A helical tyrosine, with a lysine nearby, marks the site studied here on the bacteriocin immunity protein of Pediococcus. The binder is an antibody Fv. All structures and binding changes below come from computation, and none has been observed experimentally.

Target: MNKKYQELYNLISKASTDSEVMSLPKVQKALSKATEQLKAGEDYTKIAVGISQVISDSYLANRRTTQSLQAVFKYVKPDADPEKLDSKTKREMGIVTGYIRPPLNKDNPFN

Starting binder: VH: QVQLQQSGPDVVRPGVSVKISCKGSGYTFTKHSMHWVKQSHAKSLEWIGVINPGSGETKYNQKFKGKAAITVDKSSSTAYLELARLTSEDSAIYYCASQESGSGIQYWGQGTSVTVSS VL: DIVLTQSPATLSVTPGDSVSLSCRASQTVFYVLHWYQQKSHESPRLLIKYASTLMSGIPSRFSGSGSGTDFTLSINSVETEDFGMYFCQQYDVGRYTFGAGTKLELK

Folding the sequences together gives this model.
């Protein structure tokens, strides 16, 4: 069993028990999707990119997060490089080539 | 020091509803999710659902949708389980239980016996 | 849906025996499996979280092992206070399920 798959599943499980995460429906859906992808043995980079994007977007939209979501993000960030995905996968995930990220904010825990 | 105190036993007639209370103390009520669990005469445990006490957001086991409604009153640190249109199959012990983030379901109330009798 | 199958249904032992209780999941839950004890006329009590992490205050004679689909709760040298029901429980985001339990009883 791949160590990265096991640890990410464990972190997702912990985050999904966080009562504050229950009030973040897009995050909840992404956590559920990621667990299914992990069980199916889908490409880890695809999973890492997908979950990290949703966590970061949720913070930008809601201006709140939890330590449990930060732990998930931190764990996947080294592997969450969308440029390592093929063109078909990028299109399926809605990844825009050449997107310029908003300027870094030191108060954003997902930079 | 975490305590979950449930309301006392109910004996009710078929077709009515019942509302069970669960008062939490010894912790910040809105920091833990609150679960409800049914234990039938066969001693099996069935998860009913969960509520975020801060937002009121709920999730239910599909089996209990339309049967169970979970609510909270934050000002009194109390969660409620309402069971509708009772039948003899609803006779059971019902537990509230509090879950800390990153744990299993750690804190349990004493249970409330519901008996549906004609 | 993930089904948890516990075996045996009943385990009759003498105090001092060492025992193992089995929980099998219908699909992988990685390490996300918890064990509960319920003594007669009591509420369930969380013993072990995430397959092998003992909860504070639980005697060291209890241990958990396994990953994926096969999990074991072990009790080294059963004491009379250990008799009761033991349940495994898993969490797949948004859905909690319990096994049917194993009854540990005096032989």

Binder residues carry H: (heavy chain) or L: (light chain), and target residues have no prefix. Numbering is sequential along each chain. Initially, the light chain covers Tyr9, Lys39 and their helical neighbours, while the heavy chain lies along Thr17 to Met22. Each round modifies the parent sequence, the best design so far.

Consider L:T28A. Relative to the parent sequence, predicted affinity is sharply lowered. L:Thr28, in CDR-L1, rests against Lys39, whereas the alanine variant cannot be placed reliably. Threonine's branched side chain may support both that contact and the loop's shape.

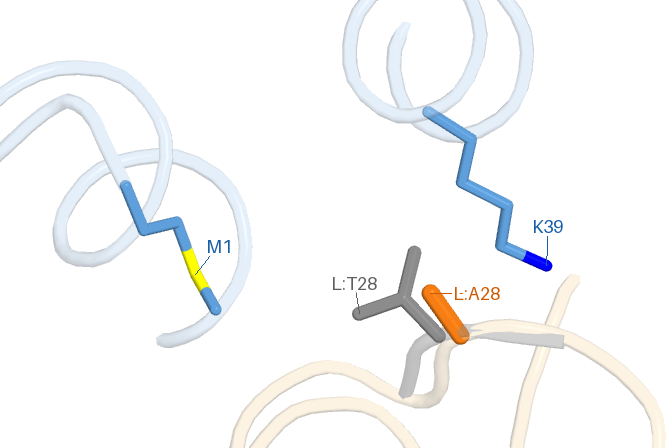
L:T28A overlaid on the parent pose near Met1 and Lys39, with the old side chain gray, the new one orange and target residues blue. The close-ups each come from a single predicted structure, whose polar contacts are dashed; a bond that most other predictions lack is treated as absent in the text.

The thing to know about L:V32D/L:V93G is that it greatly weakens the predicted interaction. L:Val32 in CDR-L1 sits against Tyr9 and Ser13, and L:Val93 in CDR-L3 against Ser16, Leu31, Ser32 and Thr35. No dependable pose emerges. Adding a charge and deleting a side chain could each disrupt this packing.

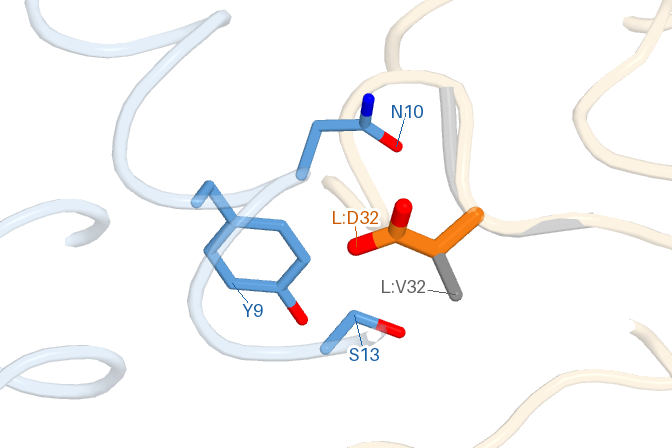
L:V32D overlaid on the parent pose beside Tyr9, Asn10 and Ser13.

The modelled grip of the H:S101D variant loosens. In CDR-H3, serine lies against Asp18, but aspartate only grazes Thr17, plausibly because the two acids repel. A new hydrogen bond from H:Ser33 to the Thr17 backbone does not compensate.

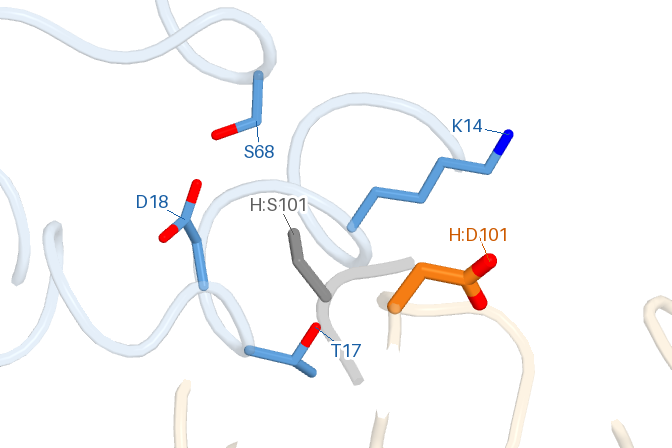
H:S101D with Lys14, Thr17, Asp18 and Ser68.

Consider H:T30S. Predicted affinity is neither raised nor lowered appreciably. Both residues merely brush Ser19 from CDR-H1, so the missing methyl group probably has little to do.

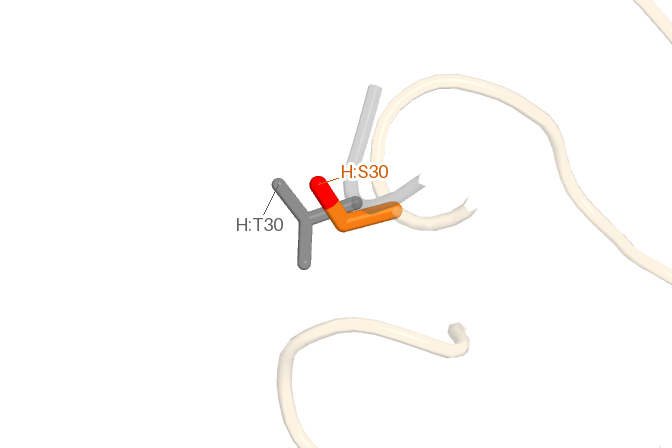
H:T30S, with no target residue close enough to draw.

The thing to know about L:V29P is that it severely weakens computed binding. L:Val29 hardly reaches Tyr9, yet the proline variant has no reliable pose. Direct contact does not explain this; proline may distort CDR-L1 beside its contacting residues.

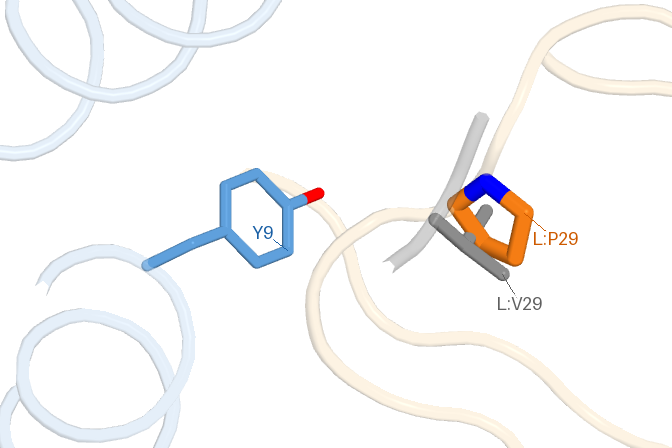
L:V29P overlaid on the parent pose near Tyr9.

The predicted grip of the L:Y91S variant slackens. This CDR-L3 tyrosine spans Ser13, Ser16 and Thr17 and hydrogen-bonds to the Ser16 backbone, while serine just skims Ser13. The binder shifts, L:Phe30 leaves Met1 and Lys39, and L:Tyr31 loses its bond to Gln6. The large ring seems to help seat the light chain.

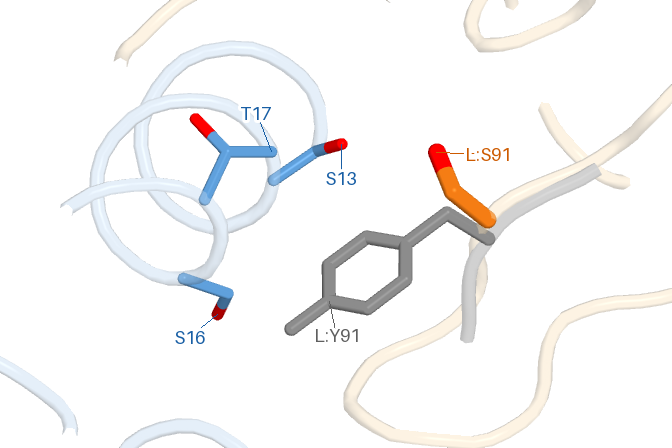
L:Y91S with Ser13, Ser16 and Thr17.

Consider H:S101N/L:F30S. Computed affinity is lowered. L:Phe30, in CDR-L1, nestles among Met1, Tyr5, Gln6, Tyr9, Leu38 and Lys39, a largely hydrophobic patch suited to a ring. The variant binds elsewhere in the model, with L:Ser30 grazing Asn105 and H:Asn101 against Asn108 instead of Asp18. Losing the ring is a plausible cause, but neither change is tested alone.

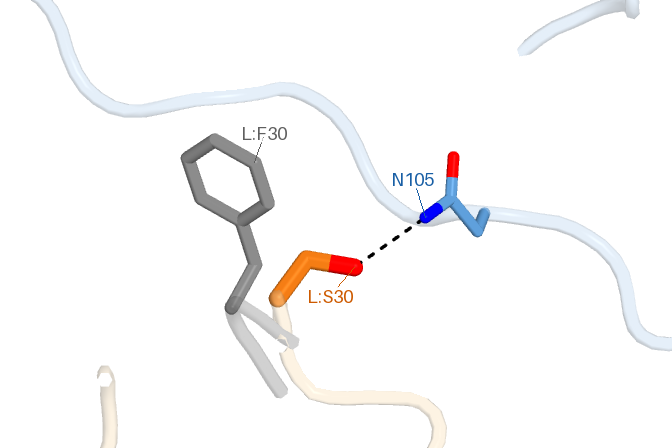
L:F30S near Asn105, with the old binder overlaid on the new pose.

The thing to know about L:D92E is that it leaves the predicted interaction essentially alone. The longer CDR-L3 acid keeps the salt bridge to Lys39, hydrogen-bonds to Tyr9 and lies against Thr35 and Lys39. L:Gln27 also settles against Lys39. However, the acid comes close to Glu36, whose like charge may offset these gains.

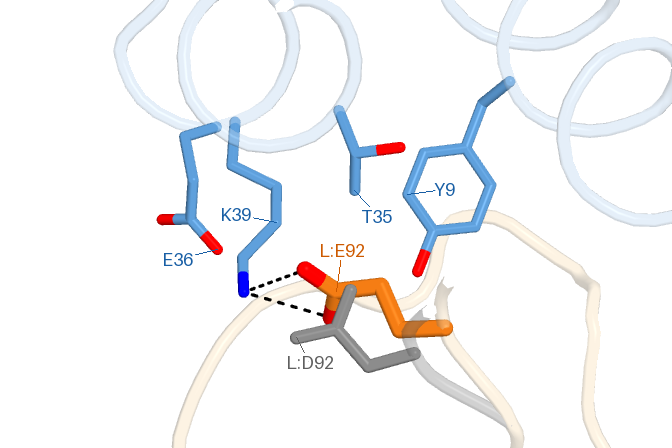
L:D92E with Tyr9, Thr35, Glu36 and Lys39.

The modelled grip of the H:S103V/L:Y31F variant neither tightens nor loosens. H:Ser103 in CDR-H3 only brushes Thr17, and valine makes no lasting contact. In CDR-L1, phenylalanine still rests on Gln6 but lacks tyrosine's hydrogen bond, while H:Ser55 gains one to Ser23. The hydroxyl appears dispensable in this combination.

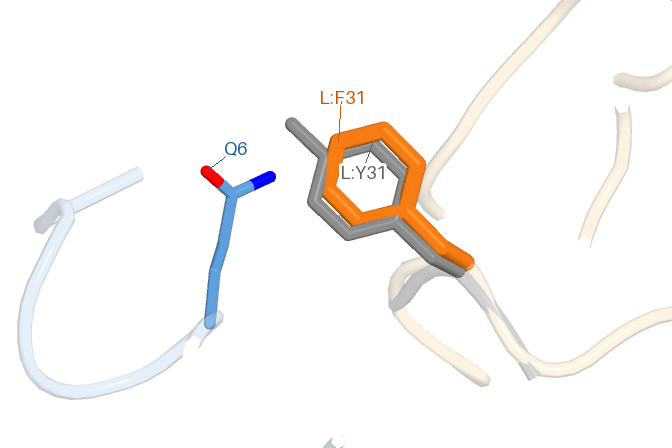
L:Y31F beside Gln6.

Consider L:F30V/L:Y31V. Predicted affinity falls steeply, and no trustworthy pose is found. Valines are probably too short to replace one ring in the patch around Tyr9 and another on Gln6, though the loss cannot be divided between them.

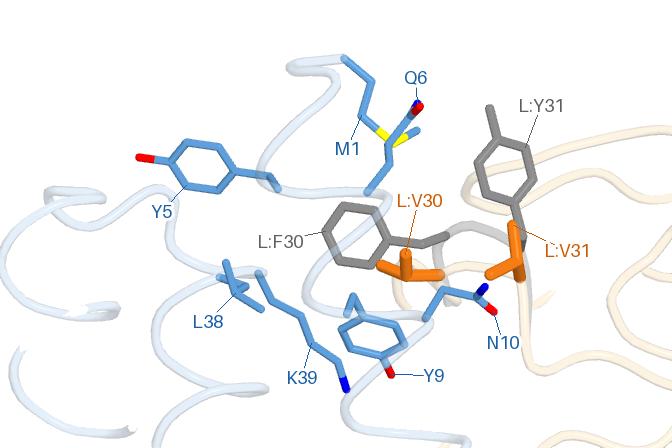
L:F30V/L:Y31V overlaid on the parent pose with Met1, Tyr5, Gln6, Tyr9, Asn10, Leu38 and Lys39.

The thing to know about H:E57V/L:M55E is that it strengthens the predicted interaction. Glutamate and valine at H:57, in CDR-H2, both just graze Met22 and Ser23, and neither residue at L:55, in CDR-L2, holds a target contact. H:Ser55 gains a hydrogen bond to Ser23, but that also appears with H:S103V/L:Y31F without benefit. The contacts leave the gain unexplained, and neither change can be credited alone. Both enter the parent sequence.

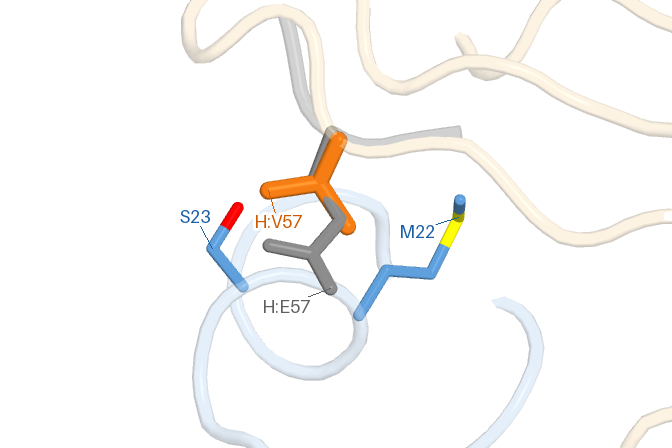
H:E57V near Met22 and Ser23.

The computed grip of the H:K31G variant is about that of the new parent sequence. Lysine and glycine alike scarcely meet Ser19, suggesting that this CDR-H1 side chain contributes little.

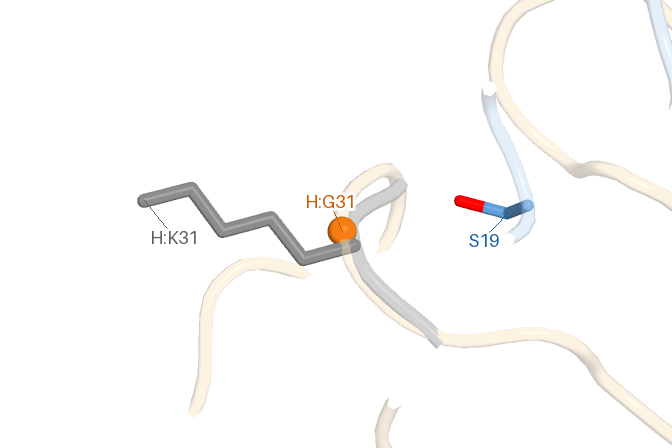
H:K31G near Ser19.

Consider H:S55I/L:Y31D. Predicted affinity is lowered. In the current parent sequence, L:Tyr31 lies on Gln6 and Asn10 and hydrogen-bonds to Glu7 and Asn10. Aspartate retains only the Asn10 bond and may be repelled by Glu7. In CDR-H2, isoleucine touches Ser23 without serine's hydrogen bond, H:Asn52 also loses a bond to Ser23, and H:Val50 leaves Met22. Either change could be responsible.

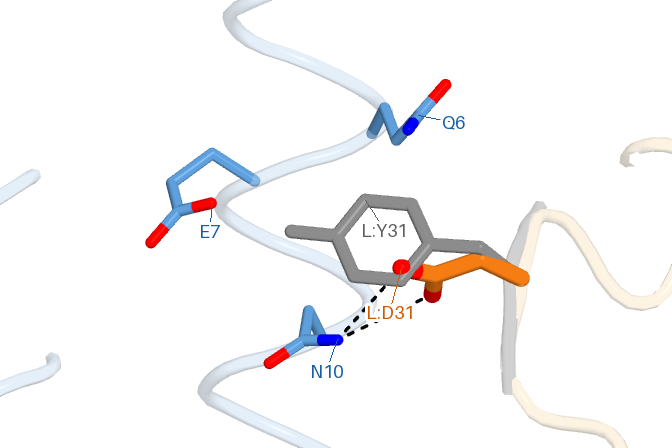
L:Y31D with Gln6, Glu7 and Asn10.

The thing to know about H:S55N/L:V32D is that it weakens modelled binding. Asparagine preserves the Ser23 hydrogen bond. L:Asp32 keeps valine's contacts with Tyr9 and Ser13 and adds a bond to Ser13, but L:Tyr91 loses touch with that serine. Partly burying a charge may cost more than the bond repays, which would also fit L:V32D/L:V93G, although neither round isolates it.

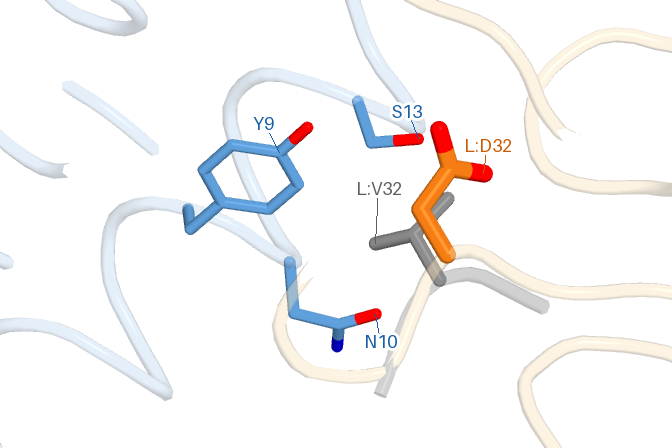
L:V32D with Tyr9, Asn10 and Ser13.

The predicted grip of the H:S101D variant loosens on this parent sequence too. Contact with Asp18 again gives way to a glancing one with Thr17, consistent with repulsion. H:Gln99 leaves Thr17 and H:Asn52 loses its Ser23 bond, while H:Val57 gains contact with Met22 and L:Val32 with Asn10.

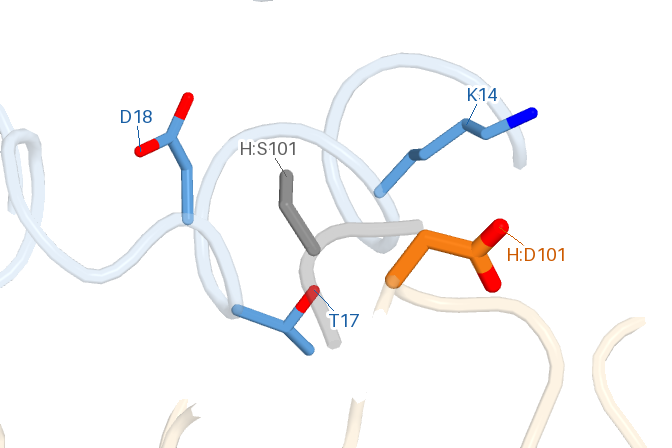
H:S101D with Lys14, Thr17 and Asp18.

Consider H:N52S. Predicted affinity is raised. Like asparagine, this CDR-H2 serine hydrogen-bonds to the Ser19 backbone and rests on Met22, but it adds a bond to the Ser19 side chain. Both H:52 and H:55 give up their bonds to Ser23, with H:Ser55 now simply lying against it. The shorter residue may fit Ser19 better, and the change is kept.

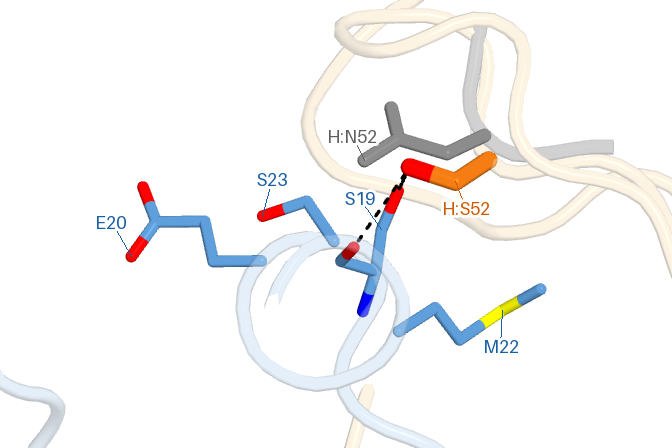
H:N52S with Ser19, Glu20, Met22 and Ser23.

The best design combines H:N52S/H:E57V/L:M55E. It is predicted to bind far better than the starting binder, with a confidently modelled interface.

Final binder: VH: QVQLQQSGPDVVRPGVSVKISCKGSGYTFTKHSMHWVKQSHAKSLEWIGVISPGSGVTKYNQKFKGKAAITVDKSSSTAYLELARLTSEDSAIYYCASQESGSGIQYWGQGTSVTVSS VL: DIVLTQSPATLSVTPGDSVSLSCRASQTVFYVLHWYQQKSHESPRLLIKYASTLESGIPSRFSGSGSGTDFTLSINSVETEDFGMYFCQQYDVGRYTFGAGTKLELK

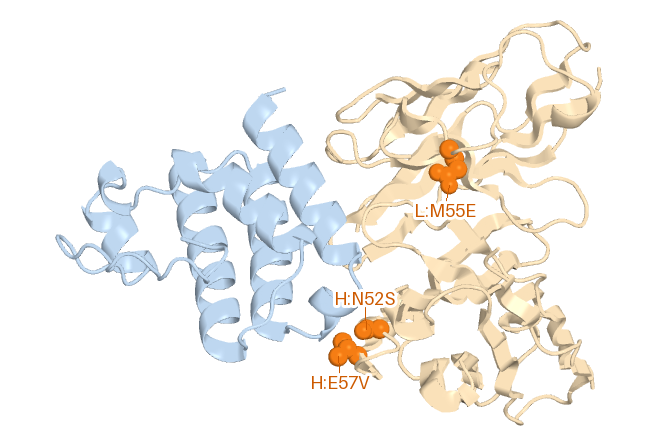
The final complex, with the target pale blue, the binder pale orange and side chains that differ from the start as orange spheres.

Against this target, the predictions favor a light chain that packs broadly on the helices. That means rings at L:30 near Tyr9 and at L:31 on Gln6, tyrosine at L:91 across Ser13 to Thr17, and valines at L:32 and L:93, although only L:91 among these is tested alone. Lys39 suits threonine at L:28 and either acid at L:92. In the final model, L:Arg95 also pairs with Glu36.

On the heavy chain, the predictions favor small, neutral polar residues, with serine at H:52 for Ser19 and at H:101 for Asp18. H:Val57 and L:Glu55 help as a pair, while H:30 and H:31 tolerate the smaller residues tried. The changes to avoid are alanine at L:28, proline at L:29, shrinking the light chain's contacting rings, and aspartate at H:101 or, less certainly, at L:31 and L:32.